# Tuning a nanobody against a DUF3240 protein

The target is a DUF3240 domain-containing protein from Microlunatus, and the sequence shown may be one domain of it.

Target sequence: MSTAVTFTFVGPAAFARLLALRLTEEGLAPRYEPPAELRDDAGSLAMVQVAFTVGTNASAVGGVVEVVRNLATRYHGRFEIDDVQVQLGGPSGRRVP

Starting nanobody: QVQLVESGGGLVQPGGSLRLSCAASGFTFSDLPMGWYRQAPGKQRELVARFSVDRSIKYADSVKGRFTISGDNAKNTVYLQMNSLKPEDTAVYYCNAIGDSPSNGYRFDHYWGQGTQVTVSS

A model of the two together, with the target as the first chain:
């Protein structure tokens, strides 16, 4: 059975890259759908929306959540993380507050 | 193509010192995390020391105060100074870098050298 942590990132692309890099640095393997790019009226890239899935074993779930929370705290609302759920190898997920 | 080449391993007596080097080439590694891991026979690969993306330096507890990681950006090289070596430090030491996937900017992969043997034996 696999465990997965899923969440949606919304924010500047640089912070999405930083999040992916921090997860990889901790030995985790994030996966994601192609980002939705949110452009301003001038056509410049302003934000991205990225759906992350991080497959891991159950003992590493806390590490994923801690990376996400540490970055959100460190960067003071420069991005949003929504719908954090933990799936323990079954059809049901759990929401993390 | 990314290449990492370690050097400086060898046989040393307990209490001795070695300095490992890792020369990187290929993609530009400016600002990407690099570090050192080790693997003893029959054990999992473990972190020894690394530059983290958060600009901190992280060490395994077992090597703190004895090992020092440093770098030379002009040579694209990372070093590990190992002092007060113990038999427990015997392992293959691997250089590691985390780099961008060529396909998009949100996937990062670990890159590994071939390793250099360090043996601490009396």

Numbering is sequential along each chain and follows no antibody scheme. The site centres on a target helix, where nonpolar L18, A20 and L21 lie between charged R17 and E25. Nearby are a loop carrying Y32 and P35 and another helix carrying R74. The nanobody meets this surface with its binding loops, CDR1, CDR2 and CDR3.

All structures and binding effects described here are computed predictions rather than measurements. Each variant is built on the best design so far, and its mutations are carried forward only if it scores above that design.

## 1. V53T and I98L

With V53T in CDR2 and I98L in CDR3, the modelled interaction gets weaker. Binder V53 rests against target L18, L21 and R22, and binder I98 against L21, T24 and E25. The variant has no reliable pose; added polarity, altered branching or both may spoil the fit.

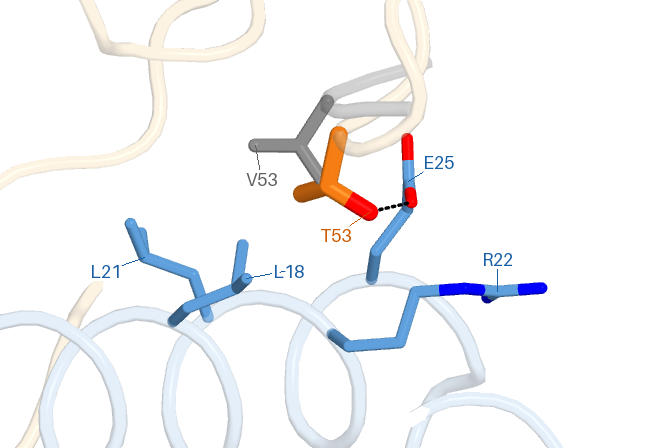
V53T is shown with the old side chain gray, the new one orange, and target L18, L21, R22 and E25 blue. Here and below, any dashes link polar atoms that lie close in one sampled model; the text follows the consensus of the predictions, so the two can differ.

## 2. G105F

G105F in CDR3 leaves the modelled interaction about the same. Phenylalanine keeps glycine's backbone hydrogen bond to target R17 and also leans against that residue, to no clear benefit. Glycine stays.

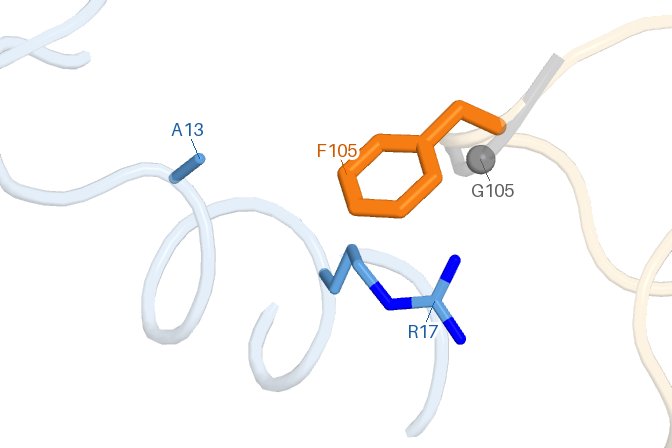
G105F appears beside target A13 and R17.

## 3. H110Q

The CDR3 mutation H110Q scores below the starting design. Histidine hydrogen-bonds to the backbone of target T24. Glutamine can also donate such a bond, but the variant's placement is uncertain, suggesting that the ring's geometry matters.

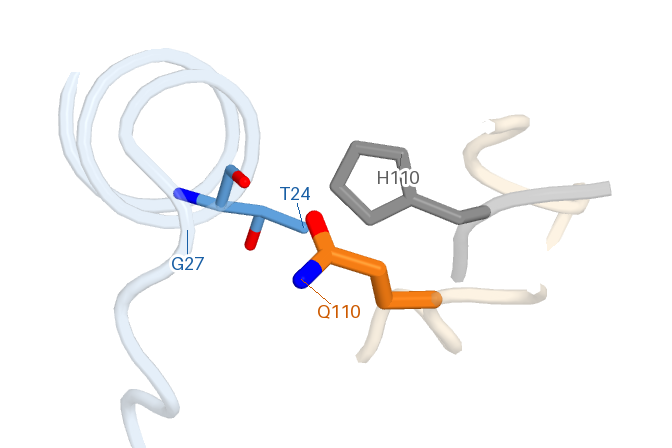
H110Q is shown with target T24 and G27.

## 4. S52Y

S52Y in CDR2 weakens the modelled interaction. Serine's hydroxyl bonds to target E25, whereas tyrosine yields no dependable complex. Its ring probably holds the hydroxyl too far out and crowds the helix.

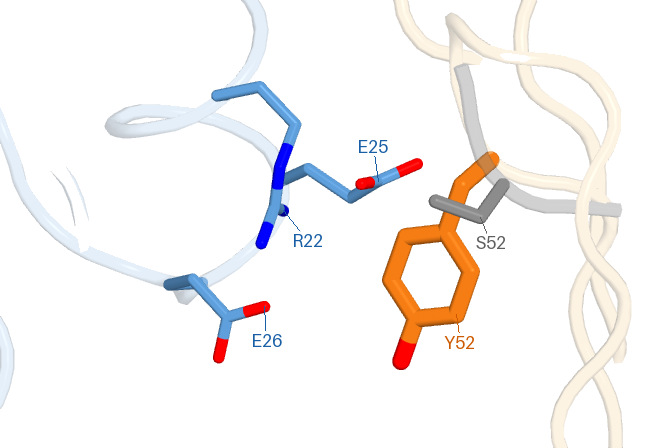
S52Y is laid onto the earlier pose, beside target R22, E25 and E26.

## 5. P33D

With P33D in CDR1, the variant scores below the starting design. Proline lies against target L21, a leucine that would likely make a poor neighbour for charged aspartate. No trustworthy pose emerges to confirm this.

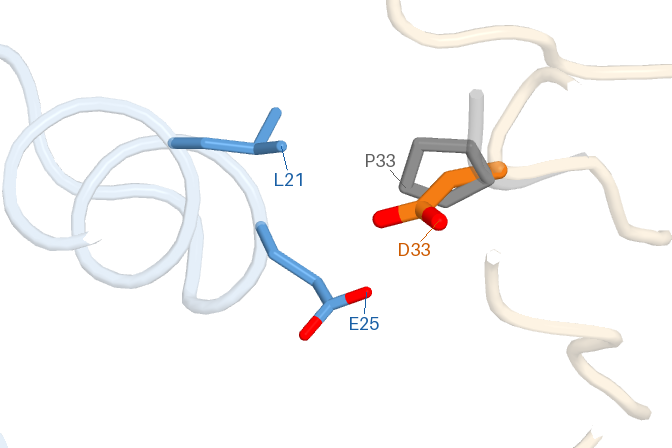
P33D is overlaid on the earlier pose, near target L21 and E25.

## 6. F51Y

F51Y in CDR2 scores about level with the starting design. Either ring only grazes target E25, so the added hydroxyl seems to have little to do. Binder D54 loses its backbone hydrogen bond to target R74 without evident cost. Phenylalanine stays.

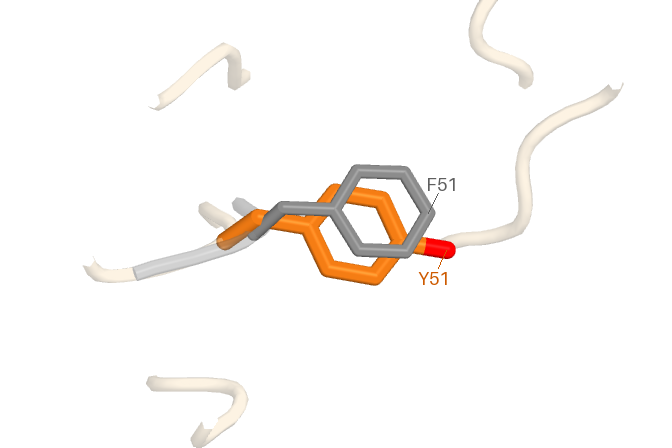
F51Y is shown with no target residue close enough to draw.

## 7. P33I and F108Q

Pairing P33I in CDR1 with F108Q in CDR3 makes the modelled interaction weaker. Both original residues touch target L21, and binder F108 also covers target R17, A20 and T24. The variant cannot be placed with confidence. Losing the aromatic cover is a plausible cause, but replacing the proline may also matter.

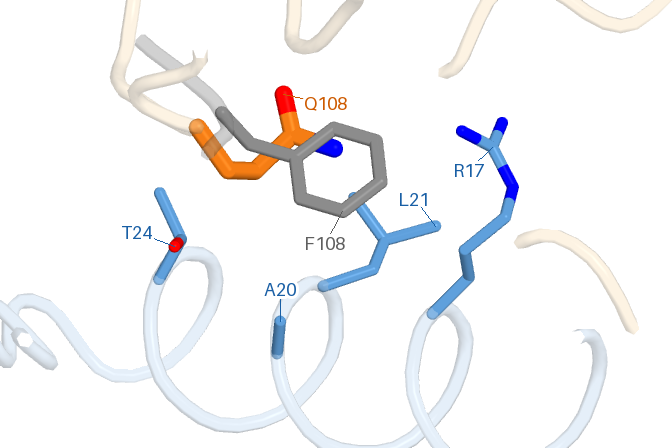
F108Q is laid onto the earlier pose, facing target R17, A20, L21 and T24.

## 8. I98Y and F108L

The CDR3 pair I98Y and F108L scores below the starting design. The original side chains share the surface around target L21 and T24. Enlarging one while shrinking the other may break that fit, though the pose is too uncertain to show how.

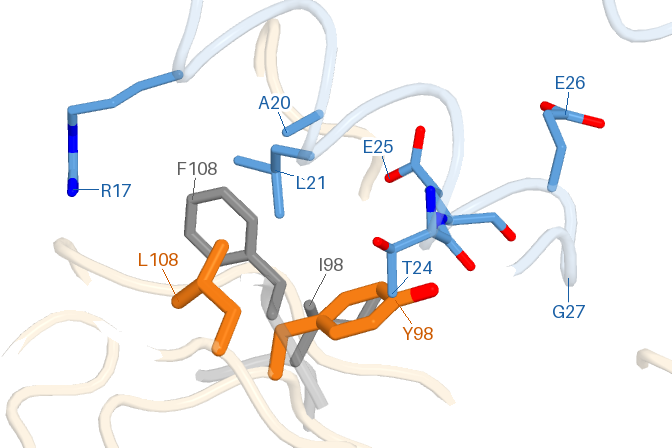
I98Y and F108L are overlaid on the earlier pose, along target R17, A20, L21, T24 and E25.

## 9. V53N

With V53N in CDR2, the modelled interaction gets weaker. Valine's place beside target L18 and L21 goes to a polar amide, and no convincing pose results. This single mutation suggests that the patch prefers a nonpolar partner.

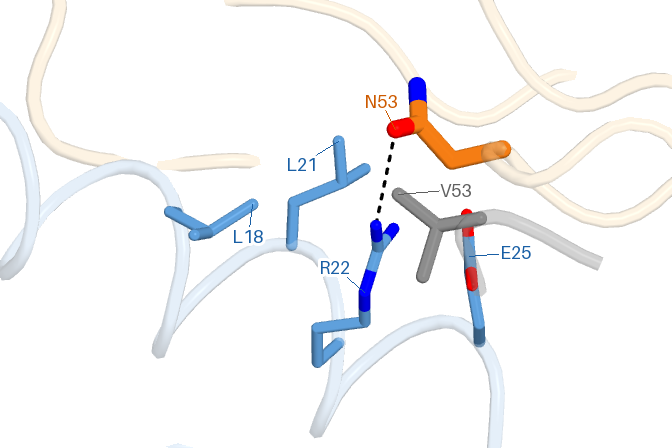
V53N is shown among target L18, L21, R22 and E25.

## 10. S52T and Y106L

Together, S52T in CDR2 and Y106L in CDR3 score below the starting design. The serine bonds to target E25, and the tyrosine spans target R17, Y32 and P35. The new contacts are unresolved: threonine's methyl could crowd the bond, or leucine could cover too little surface.

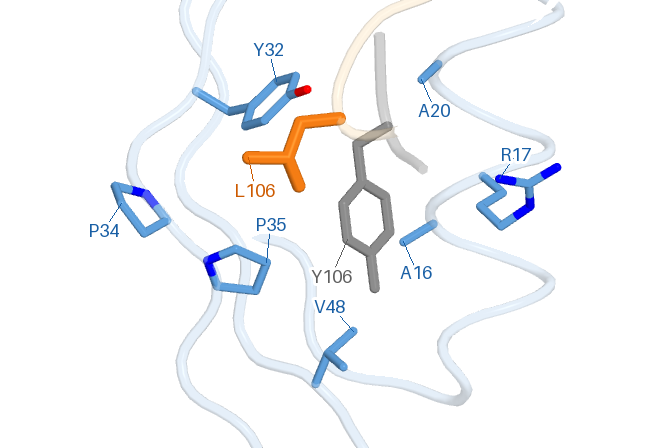
Y106L is laid onto the earlier pose, near target R17, Y32 and P35.

## 11. D54W

D54W in CDR2 weakens the modelled interaction. Aspartate makes a salt bridge and a backbone hydrogen bond with target R74. Tryptophan removes the charge and adds bulk, either of which might explain why the variant lacks a reliable pose.

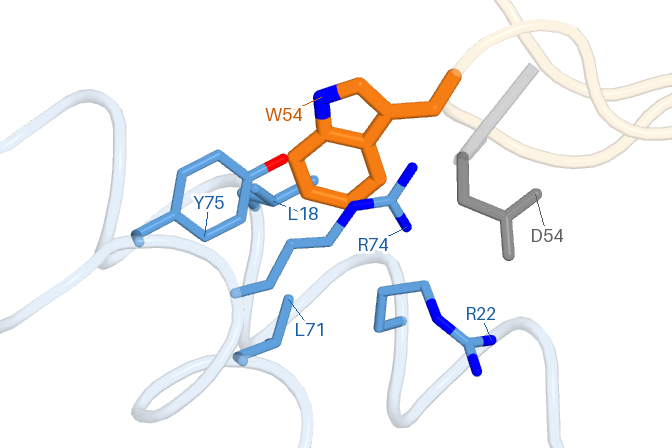
D54W is overlaid on the earlier pose, near target R22, R74 and Y75.

## 12. S103R and N104G

With S103R and N104G in CDR3, the modelled interaction gets stronger, making this the best design so far. Binder position 103 has no steady target contact before or after, and glycine gives up asparagine's glancing touch on target Y32. Elsewhere, binder D54 trades its backbone bond to target R74 for a hydrogen bond to Y75. These contacts do not clearly explain the gain; glycine may let the loop bend more comfortably, but neither mutation is tested alone.

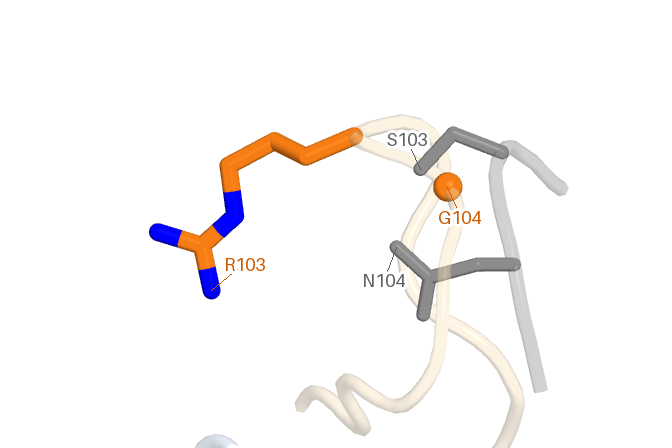
S103R and N104G are shown with the old binder laid onto the new pose and no target residue close enough to draw.

## 13. D31E

D31E in CDR1 makes little difference to the modelled interaction. Neither acidic side chain holds a steady contact with the target, so aspartate stays.

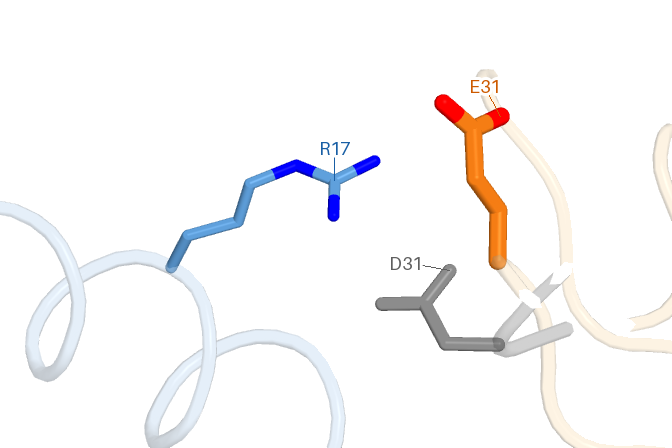
D31E is shown with target R17.

## 14. V53H

V53H in CDR2 scores below the best design so far. Histidine keeps valine's contacts with target L18, L21, R22 and E25 and adds a hydrogen bond to E25, while binder P33 gains contact with target L21. However, binder S52 loses its bond to E25, and binder D54 loses the packing and salt bridge it now has with target R22. The larger, more polar ring seems to fit at its neighbours' expense.

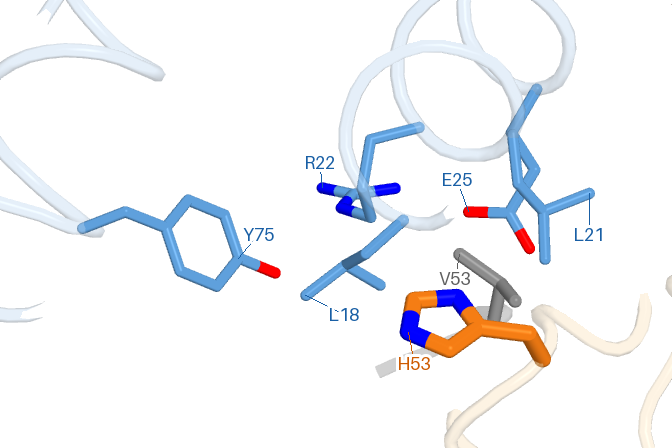
V53H appears among target L18, L21, R22, E25 and Y75.

## 15. R107F

R107F in CDR3 makes the modelled interaction weaker. In the best design so far, this arginine sits near the like charge of target R31. Phenylalanine removes that pairing, lies against target Y32 and makes a backbone hydrogen bond to it. Yet binder V53 loses its packing against target E25, and binder D54 its bond to target Y75, so accommodating the ring may shift CDR2.

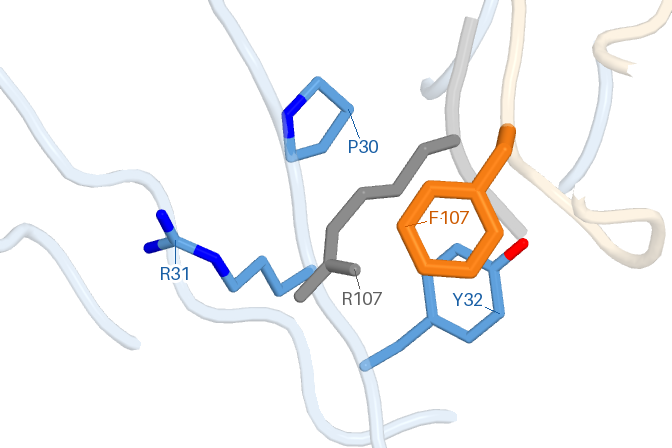
R107F is shown beside target P30, R31 and Y32.

## 16. S56L

The CDR2 variant S56L scores below the best design so far. Serine and leucine both merely brush target R74, and binder P33 gains contact with target L21. The contacts leave the decline unexplained.

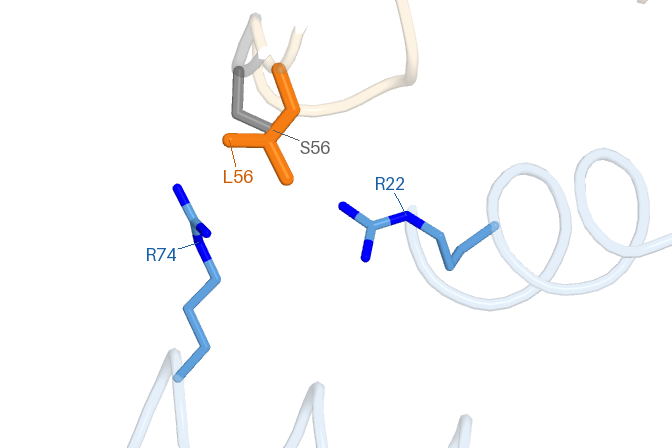
S56L appears with target R22 and R74.

## 17. R107A

With R107A in CDR3, the modelled interaction gets stronger, and the mutation is kept. Alanine removes the positive charge near target R31 and hardly reaches Y32. Binder G105 gains backbone hydrogen bonds to target R17 and Y32, and binder Y106 meets target A16, although CDR2 loses some contact with target R22 and E25. Since phenylalanine also removes the charge, alanine's small size probably matters, letting the loop settle.

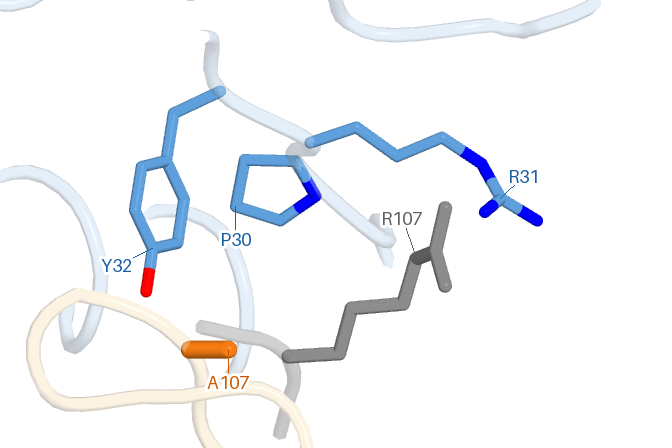
R107A is shown beside target P30, R31 and Y32.

## 18. G105P

G105P in CDR3 scores above the best design so far and is kept. Proline retains the backbone hydrogen bond to target R17 but loses the one to Y32, while binder P33 regains contact with target L21. Proline may hold the loop in a favorable shape. Phenylalanine, neutral here in an earlier background, would restrict the backbone less.

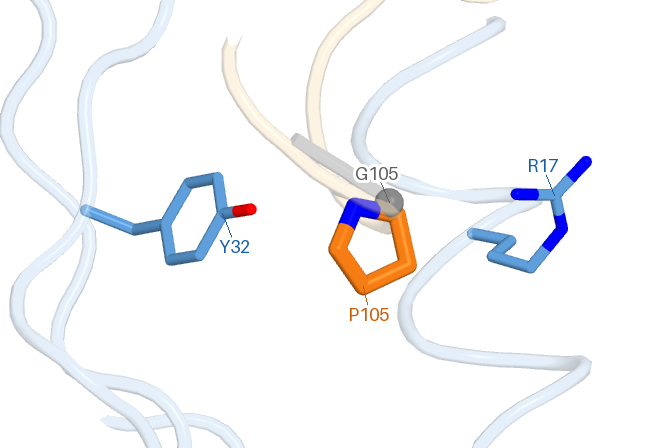
G105P appears with target R17 and Y32.

## What the target wants from a binder

The best design overall carries S103R, N104G, G105P and R107A, all in CDR3. Its modelled interaction is far stronger than the starting design's, and its interface is predicted with confidence.

Final nanobody: QVQLVESGGGLVQPGGSLRLSCAASGFTFSDLPMGWYRQAPGKQRELVARFSVDRSIKYADSVKGRFTISGDNAKNTVYLQMNSLKPEDTAVYYCNAIGDSPRGPYAFDHYWGQGTQVTVSS

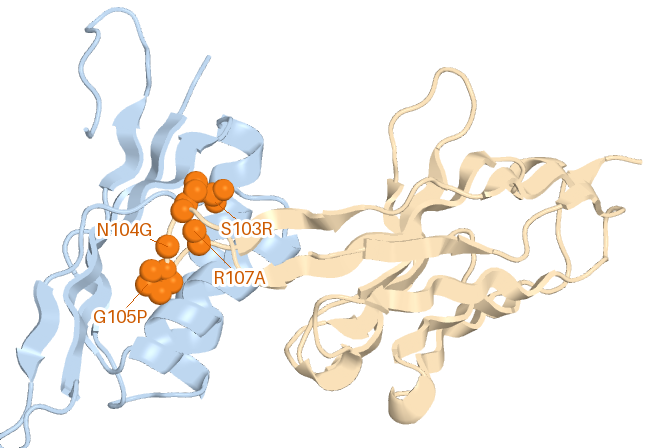
The final complex is shown with the target pale blue, the binder pale orange and the side chains that differ from the start as orange spheres.

The predictions favor nonpolar cover around target L21, supplied by binder P33, V53, I98 and F108. Beside them, the aromatic binder Y106 reaches from target A13, A16 and R17 to Y32, P35 and the strand residues V48, V50 and F52. Evidence for keeping I98, Y106 and F108 comes only from their contacts and from paired mutations.

Around this core, the models favor matched polar partners: binder S52's small hydroxyl for target E25, binder H110 for the backbone of target T24, acidic binder D100 for target R17, and basic binder R50 and K58 for target E26.

The predictions disfavor aspartate at binder position 33, polar residues at 53, glutamine at 110, and bulky replacements at 52, 54, 56 and 107. They favor keeping the core intact and adjusting the loop around Y106, with the R103 and G104 pair, a rigid proline at 105 and a small, uncharged side chain at 107.